# Shaping a nanobody against a bacterial coiled coil

The surface this nanobody covers is a helical face of a bacterial coiled coil domain-containing protein, where hydrophobic side chains lie among acidic and basic ones. All structures and outcomes here are computed, and none has been tested by experiment.

Target sequence: MSEKEAYEKKLQAQLDEWNSEIDKLKAKADKAEADAQLEYYQQIDALREKQEKSNQKLDELKSASDDAWKDLKTGIDSALDSLGRSLESAKSRFK

Starting nanobody: QVQLVESGGGLVQPGGSLRLSCAASGSIFFLSNTGWYRQAPGKQRELVAHIEKFGLTDYADSVKGRFTISRDNAKNTVYLQMNSLKPEDTAVYYCNEEDKYYDDDSGEPIGEYDSWGQGTQVTVSS

The two are predicted to dock like this:
Amino acid sequence: MSEKEAYEKKLQAQLDEWNSEIDKLKAKADKAEADAQLEYYQQIDALREKQEKSNQKLDELKSASDDAWKDLKTGIDSALDSLGRSLESAKSRFK
Amino acid sequence: QVQLVESGGGLVQPGGSLRLSCAASGSIFFLSNTGWYRQAPGKQRELVAHIEKFGLTDYADSVKGRFTISRDNAKNTVYLQMNSLKPEDTAVYYCNEEDKYYDDDSGEPIGEYDSWGQGTQVTVSS
């Protein structure tokens, strides 16, 4: 397995885990009191937007050549960092 | 500020095994790059093993096949499994964490941090 393929698999696994966490937050939002639900759904919408950006970066990685893929690492790190930090913030706010 | 605490060092015979732990505390634990370094008396500190924030690993040639670095994000802990230990592995082992902060709009790095633990002694003697 190439270094690129190993990186792809680990990124995909991380995104899959975070997707499951977002689904759990959605379930909490669905059960929340009405006065909290609007804020929770706004947080989930923001997370879904960052998730979409992260998926786009993974798609770019999958399409990149073995010669060029390392140039994408900064953008990938940035997108996943943004999603991961926002997810942790949302988890602390969904009481 | 991220704080790192190493543990798991000790005295072991050649051919033995130890598992080092680096427990992190602070605001963000799972988005960091972590490395294990070692320093023997009178020698320069050297990289032993490194794990990137999304799981890619790299090793010094002298430890490949014997040492394994791994991460448990739920516990905010990075491990170094050391097998087939040799007297030349005797050193103080340090963990190091580094991470970058990114601008949400441009994606460019806007800051970074670099933290070191206090070290744990590994002694391999017959």

Numbering runs sequentially along each chain, without an antibody numbering scheme. Every change is to the binder, and each variant is built on and compared with the best design so far, called the template.

## F30Y+F54Y

What happens when Phe30 in CDR1 and Phe54 in CDR2 become tyrosines? Neither has contacts to report, because the starting design cannot be placed reliably on the target.

Predicted binding is improved, and this variant becomes the template. Tyr30 hydrogen-bonds to the target's Trp18 and rests on Glu88. Tyr54 lies against the target's Leu11, Gln14, Asp77 and Leu80 and hydrogen-bonds to Asp81. The added hydroxyls may help fix the pose, though their separate roles are unknown.

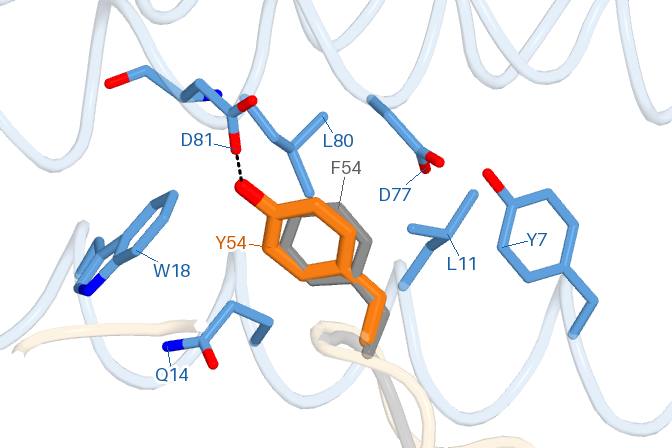
F54Y, with the old side chain gray, the new one orange, and target residues including Leu11, Leu80 and Asp81 blue. The close-ups each come from a single predicted structure, whose polar contacts are dashed; only those that persist from model to model count as bonds in the text.

## K53I+Y54F+G55S

How does CDR2 respond to changes at neighboring positions? Lys53 forms a salt bridge with the target's Asp81, Tyr54 hydrogen-bonds to that aspartate, and the Gly55 backbone bonds to the target's Lys10.

The variant is a much poorer predicted binder and is dropped. It has no dependable pose. Isoleucine cannot form the salt bridge, which may contribute, but no change is isolated.

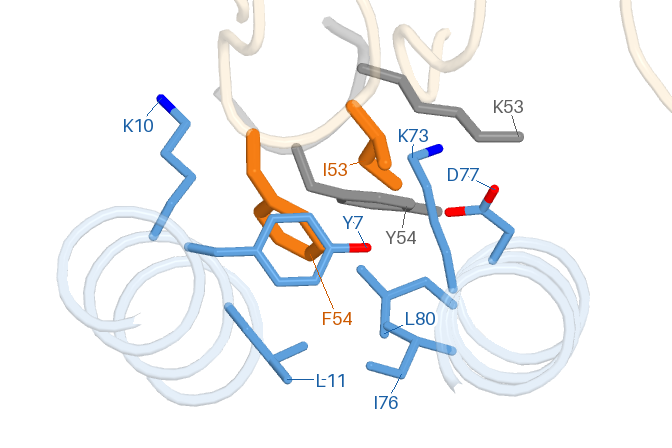
Y54F and K53I near the target's Tyr7, Leu11, Asp77 and Leu80.

## Y30K+K53E+L56R

What if charges are added and reversed? Tyr30 contacts the target's Trp18 and Glu88, Lys53 its Asp77 and Asp81, and Leu56 its Ala6 and Tyr7.

Predicted binding is far weaker, so the template stays. No clear pose emerges. Glu53 would plausibly repel the target's aspartates, while the other changes put charges where uncharged side chains packed.

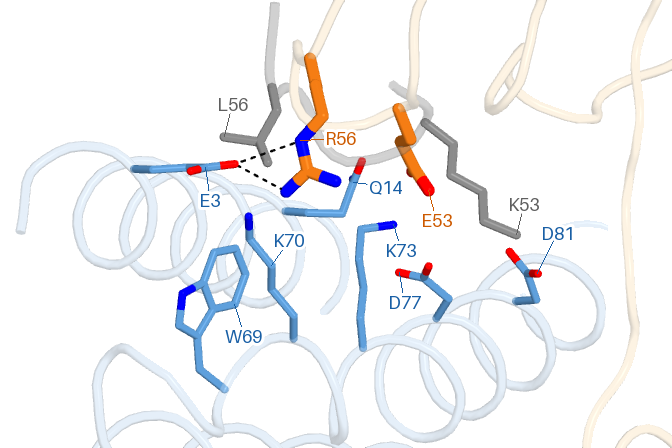
L56R and K53E with the target's Glu3, Lys73, Asp77 and Asp81.

## Y30Q+Y54F+E112P

What follows from replacing the tyrosines at 30 and 54 along with Glu112 in CDR3? Tyr30 hydrogen-bonds to the target's Trp18 and Tyr54 to its Asp81, while Glu112 has no lasting contact.

The combination is computed to be unfavorable and is set aside. Its placement is uncertain. Losing the ring at 30 could matter, but the effects cannot be separated.

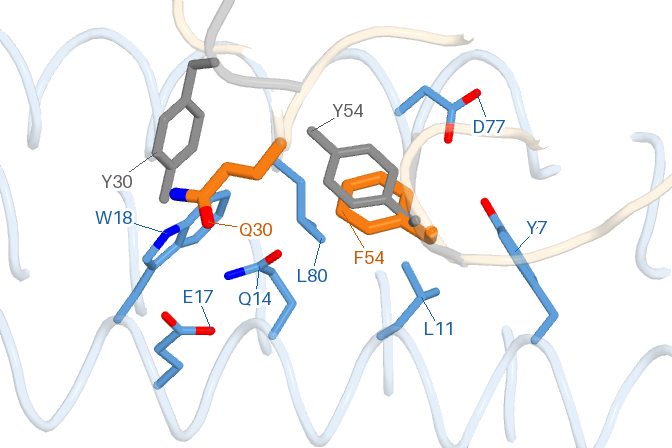
Y54F and Y30Q beside the target's Leu11, Gln14, Trp18 and Leu80.

## E52Y+G55A+L56F+D104T

How does a bulkier CDR2 fare alongside a CDR3 change? Glu52 pairs with the target's Lys73, Gly55 bonds to its Lys10, and Leu56 touches its Ala6 and Tyr7. Asp104 hydrogen-bonds to the target's Lys53, Ser78 and Ser82.

These changes are predicted to be very harmful and are not kept. The binder has no settled position, perhaps because of crowding or the missing salt bridge.

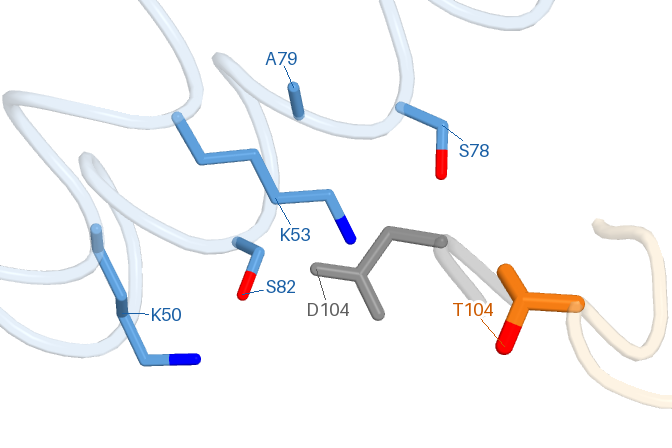
D104T near the target's Lys53, Ser78 and Ser82, with the variant laid onto the template's pose.

## N33D+K53R+T57I

What does arginine do at 53, with changes at 33 in CDR1 and 57 in CDR2? Lys53 lies against the target's Asp77 and Asp81, while Asn33 and Thr57 make no steady contact.

This is a better predicted binder and becomes the template. Arg53 keeps the salt bridge to Asp81, although it nears the target's positive Arg85. Asp33 and Ile57 stay off the target. The binder's Tyr30 gains a hydrogen bond to Glu88 and its Leu31 packs against Gly84 and Arg85, while its Tyr54 lets go of Asp77 and Asp81. Closer CDR1 contact may explain the gain, but no single change can be credited.

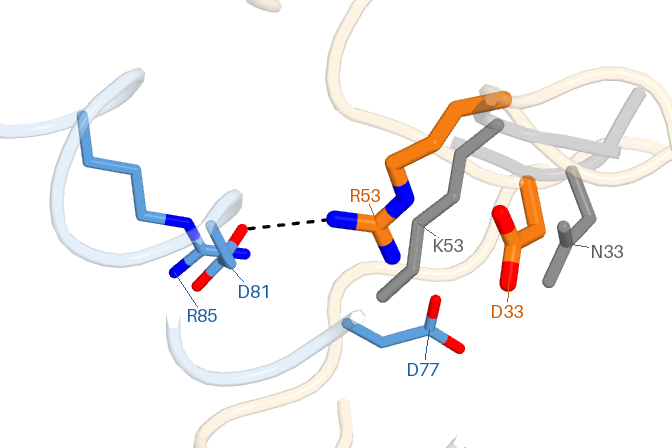
K53R and N33D with the target's Asp77, Asp81 and Arg85.

## L31E

What if Leu31 in CDR1, which nestles against the target's Trp18, Gly84 and Arg85, becomes glutamate?

Predicted binding is sharply reduced, and leucine stays. The variant cannot be placed with confidence. Although glutamate could in principle pair with Arg85, this spot seems to need nonpolar packing.

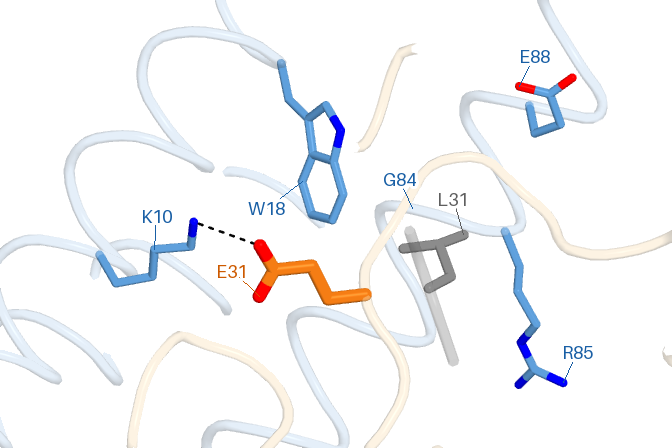
L31E among the target's Trp18, Gly84, Arg85 and Glu88.

## Y54R+Y102N+E108D

How do changes to tyrosines in both CDR2 and CDR3 turn out? Tyr54 covers the target's Tyr7, Leu11, Gln14 and Leu80, and Tyr102 covers its Asp77, Ser78 and Asp81. Glu108 holds no contact.

The variant is computed to be strongly unfavorable and is discarded. No reliable pose remains, possibly because both rings provided broad packing surfaces.

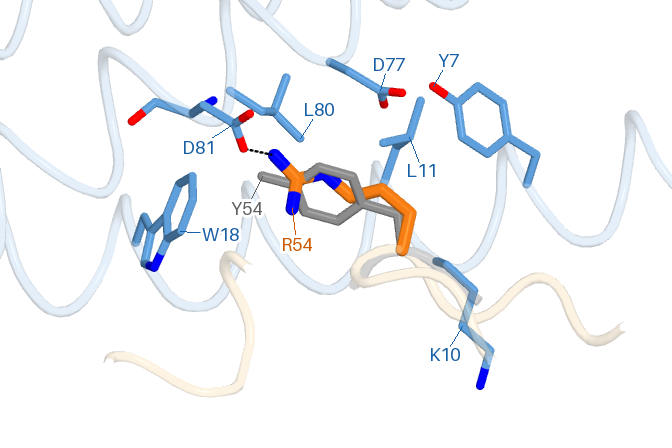
Y54R near the target's Tyr7, Leu11 and Leu80.

## Y30R+Y102S+D104R+E108I

What about changing Tyr30 together with much of the middle of CDR3? Tyr30 bonds to the target's Trp18 and Glu88, Tyr102 lies over its Asp77, Ser78 and Asp81, and the Asp104 backbone bonds to the target's Lys53. Glu108 is free.

Predicted binding is much weaker, leaving the template as it is. The pose is unresolved. Lost aromatic packing is again a possible cause, among several.

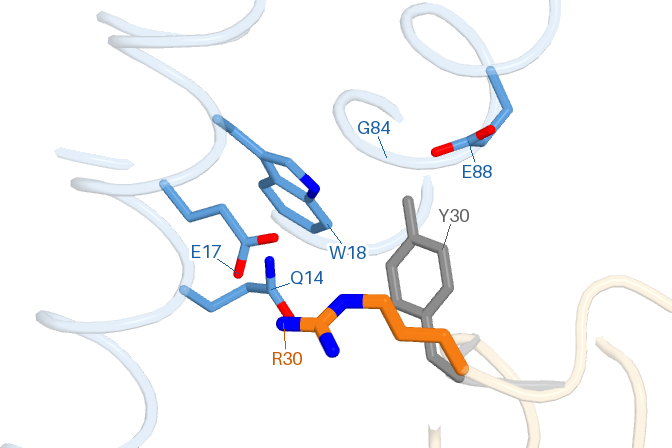
Y30R near the target's Gln14, Trp18 and Glu88, with the variant laid onto the template's pose.

## E112P

What does proline at 112 do alone, replacing a glutamate with no steady target contact?

It is predicted to be helpful and joins the template. Pro112 makes no steady contact either, so contacts do not explain the gain. Proline restricts the backbone and may steady CDR3.

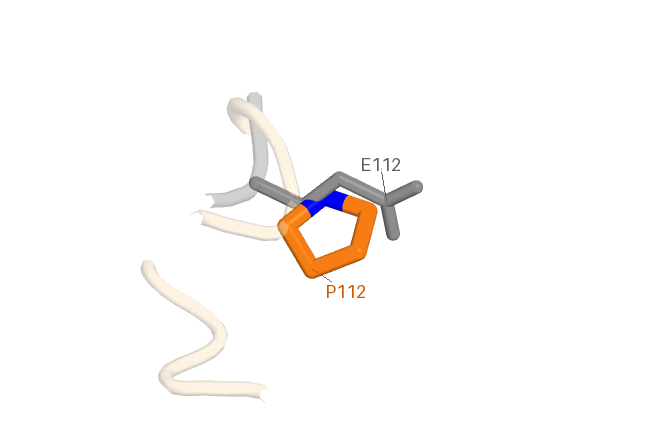
E112P, with no target residue close enough to draw.

## L31Q+Y54F+D99E+Y101N

What happens when changes span all the CDRs? Leu31 sits against the target's Trp18, Gly84 and Arg85, and Tyr54 against its Tyr7, Leu11, Gln14 and Leu80. In CDR3, Asp99 grazes the target's Arg85 and Tyr101 leans on it.

The result is a far poorer predicted binder and is not carried forward. It lacks a trustworthy pose. A polar residue at 31 is a suspect, given L31E, but is not isolated here.

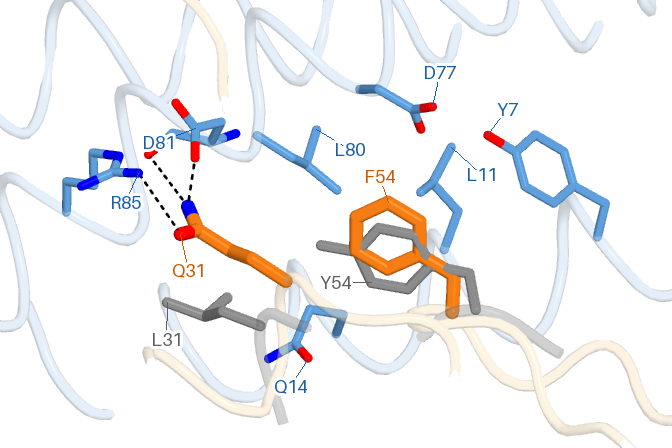
Y54F and L31Q with the target's Leu11, Gln14, Leu80 and Arg85.

## Y101R

What if Tyr101, resting on the target's Arg85, itself becomes arginine?

Predicted binding is stronger, and the template takes the change. Arg101 still packs on Arg85 despite their like charges. The binder's Asp99 gains a salt bridge to Arg85, which may outweigh both the loss of Leu31's backbone bond to that residue and the approach of the binder's Glu52 to the target's Asp77.

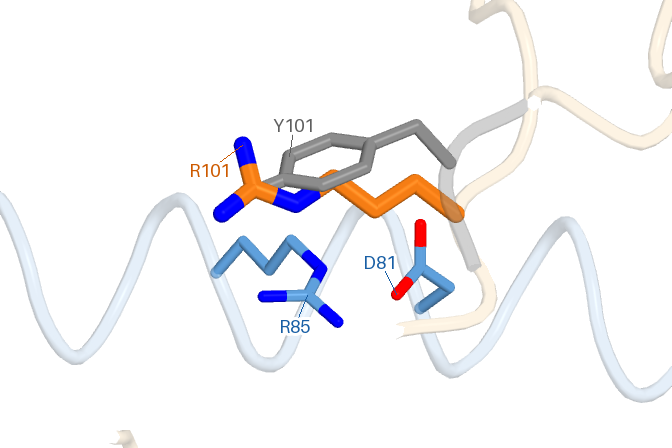
Y101R beside the target's Asp81 and Arg85.

## T34V

Does it matter if Thr34 in CDR1, which has no steady target contact, trades its hydroxyl for a methyl group?

The change is predicted to be very harmful and is dropped. Val34 also stays off the target, and the binder's Leu31 loses contact with the target's Gly84. CDR1 may shift in this template, but the contacts hardly explain so large an effect.

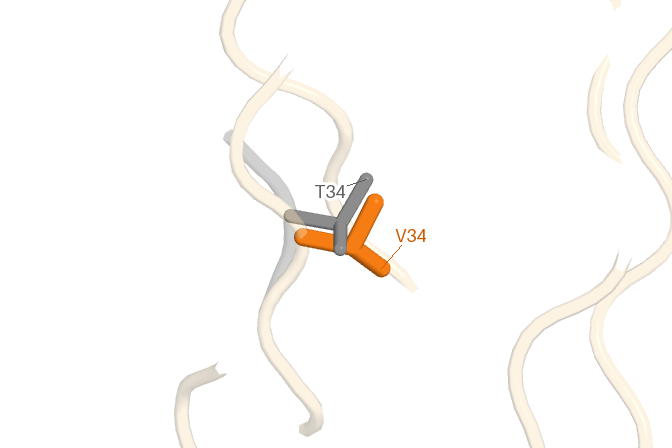
T34V, with no target residue within drawing range.

## Y54E

How does glutamate fare in place of Tyr54, which packs against the target's Tyr7, Leu11, Gln14 and Leu80?

Predicted binding is greatly reduced, so tyrosine remains. No convincing pose is found. A carboxylate probably suits this largely hydrophobic patch poorly.

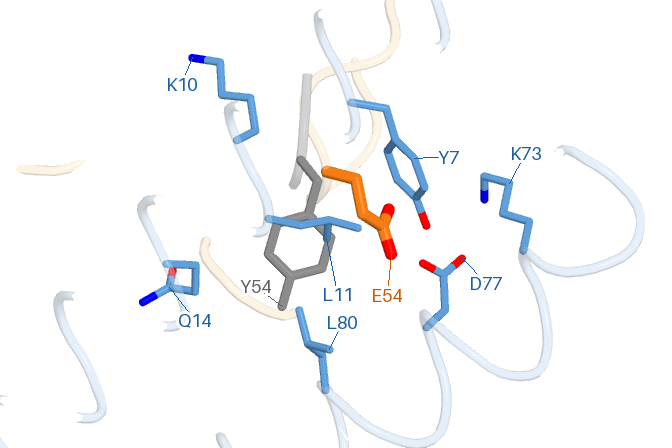
Y54E near the target's Tyr7, Leu11 and Leu80, with the variant laid onto the template's pose.

## Y102I

What does isoleucine do at 102, where tyrosine covers the target's Asp77, Ser78 and Asp81 and bonds to Asp81 through its backbone?

It is computed to be highly unfavorable and is not adopted. Ile102 only brushes the target's Arg85. The binder's Tyr54 regains Asp77 and Asp81, but its Ile28 leaves Glu88 and its Tyr30 loses Gln14 packing and the Trp18 hydrogen bond. The flat ring at 102 seems to hold the whole binder in register.

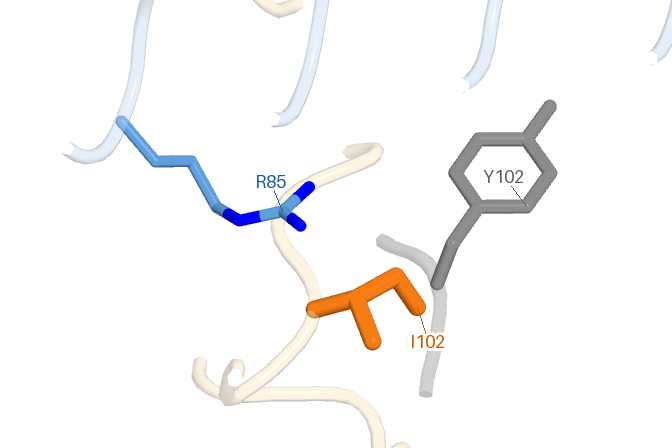
Y102I and the target's Arg85, with the template laid onto the variant's pose.

## R101D

What follows from reversing the charge of Arg101, which lies against the target's Arg85?

Predicted binding is far weaker, and arginine stays. Asp101 scarcely reaches Arg85. The binder's Tyr102 loses its backbone bond to Asp81, while its Gly107 gains one to Ser78 and its Arg53 is no longer near Arg85. Reach may matter more here than opposite charge.

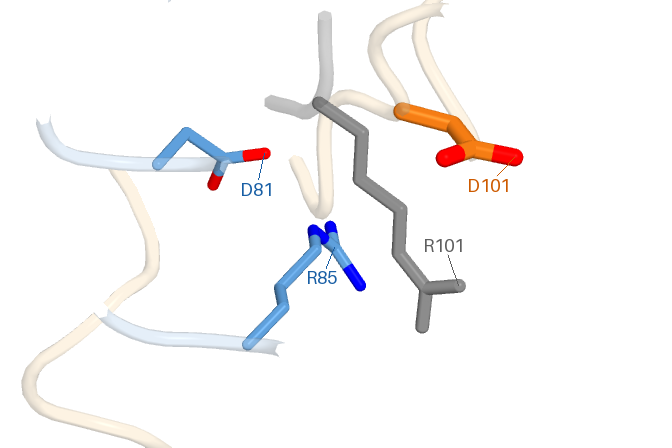
R101D beside the target's Asp81 and Arg85.

## S27I+T34V+Y54F+G111E

What comes of restoring phenylalanine at 54 while changing Ser27 and Thr34 in CDR1 and Gly111 in CDR3? Only Tyr54 steadily touches the target, at Tyr7, Leu11, Gln14 and Leu80.

Predicted binding is improved, and the variant becomes the template. Phe54 keeps that packing, and the other new residues make no steady contact. The binder's Arg53 gains a salt bridge to Asp77 and packs on Asp81, and its Tyr102 hydrogen-bonds to Asp77. Like-charge pairings ease as its Glu52 leaves Asp77 and its Arg101 leaves Arg85. Better charge matching may underlie the gain, though no change is isolated. Since T34V alone was predicted to be very harmful, its effect appears to depend on context.

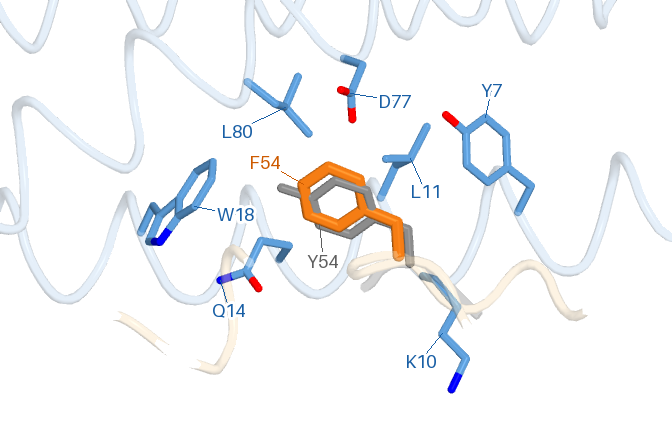
Y54F among the target's Tyr7, Leu11, Gln14 and Leu80.

## The overall best design

That variant is the best of the run, a far better predicted binder than the start, with a confidently modelled interface.

Final nanobody: QVQLVESGGGLVQPGGSLRLSCAASGIIFYLSDVGWYRQAPGKQRELVAHIERFGLIDYADSVKGRFTISRDNAKNTVYLQMNSLKPEDTAVYYCNEEDKRYDDDSGEPIEPYDSWGQGTQVTVSS

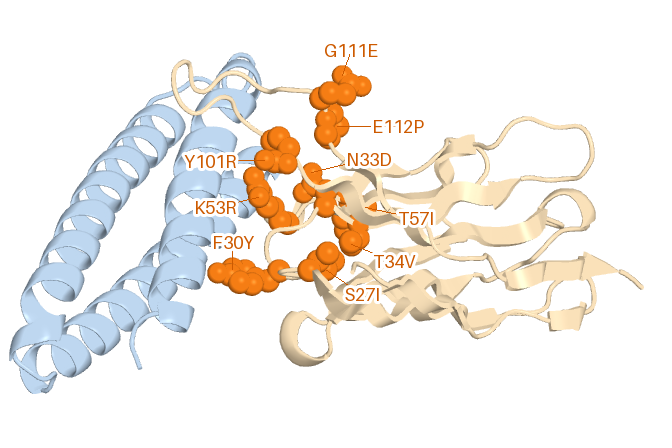
The whole final complex, with the target pale blue, the binder pale orange, and side chains that differ from the start as orange spheres.

## What does this target want from a binder?

The predictions favor an aromatic ring at binder position 54, either tyrosine or phenylalanine, over the target's Tyr7, Leu11, Gln14 and Leu80. The binder's Leu56 extends that packing to Glu3, Tyr7, Trp69 and Lys73. Around the target's Trp18 and Glu88, they favor a tyrosine at 30 that both packs and hydrogen-bonds, next to a nonpolar Leu31.

At the target's acidic Asp77 and Asp81, the favored design offers Arg53, Lys100 and the ring of Tyr102. Its Glu52 and Asp99 pair with the target's Lys73 and Arg85, although the value of these bridges is never tested alone.

The predictions argue against glutamate at 31 or 54, isoleucine at 102 and aspartate at 101, where arginine is preferred despite the nearby Arg85. Positions off the interface also count: proline is favored at 112, while valine at 34 is tolerated only alongside other changes.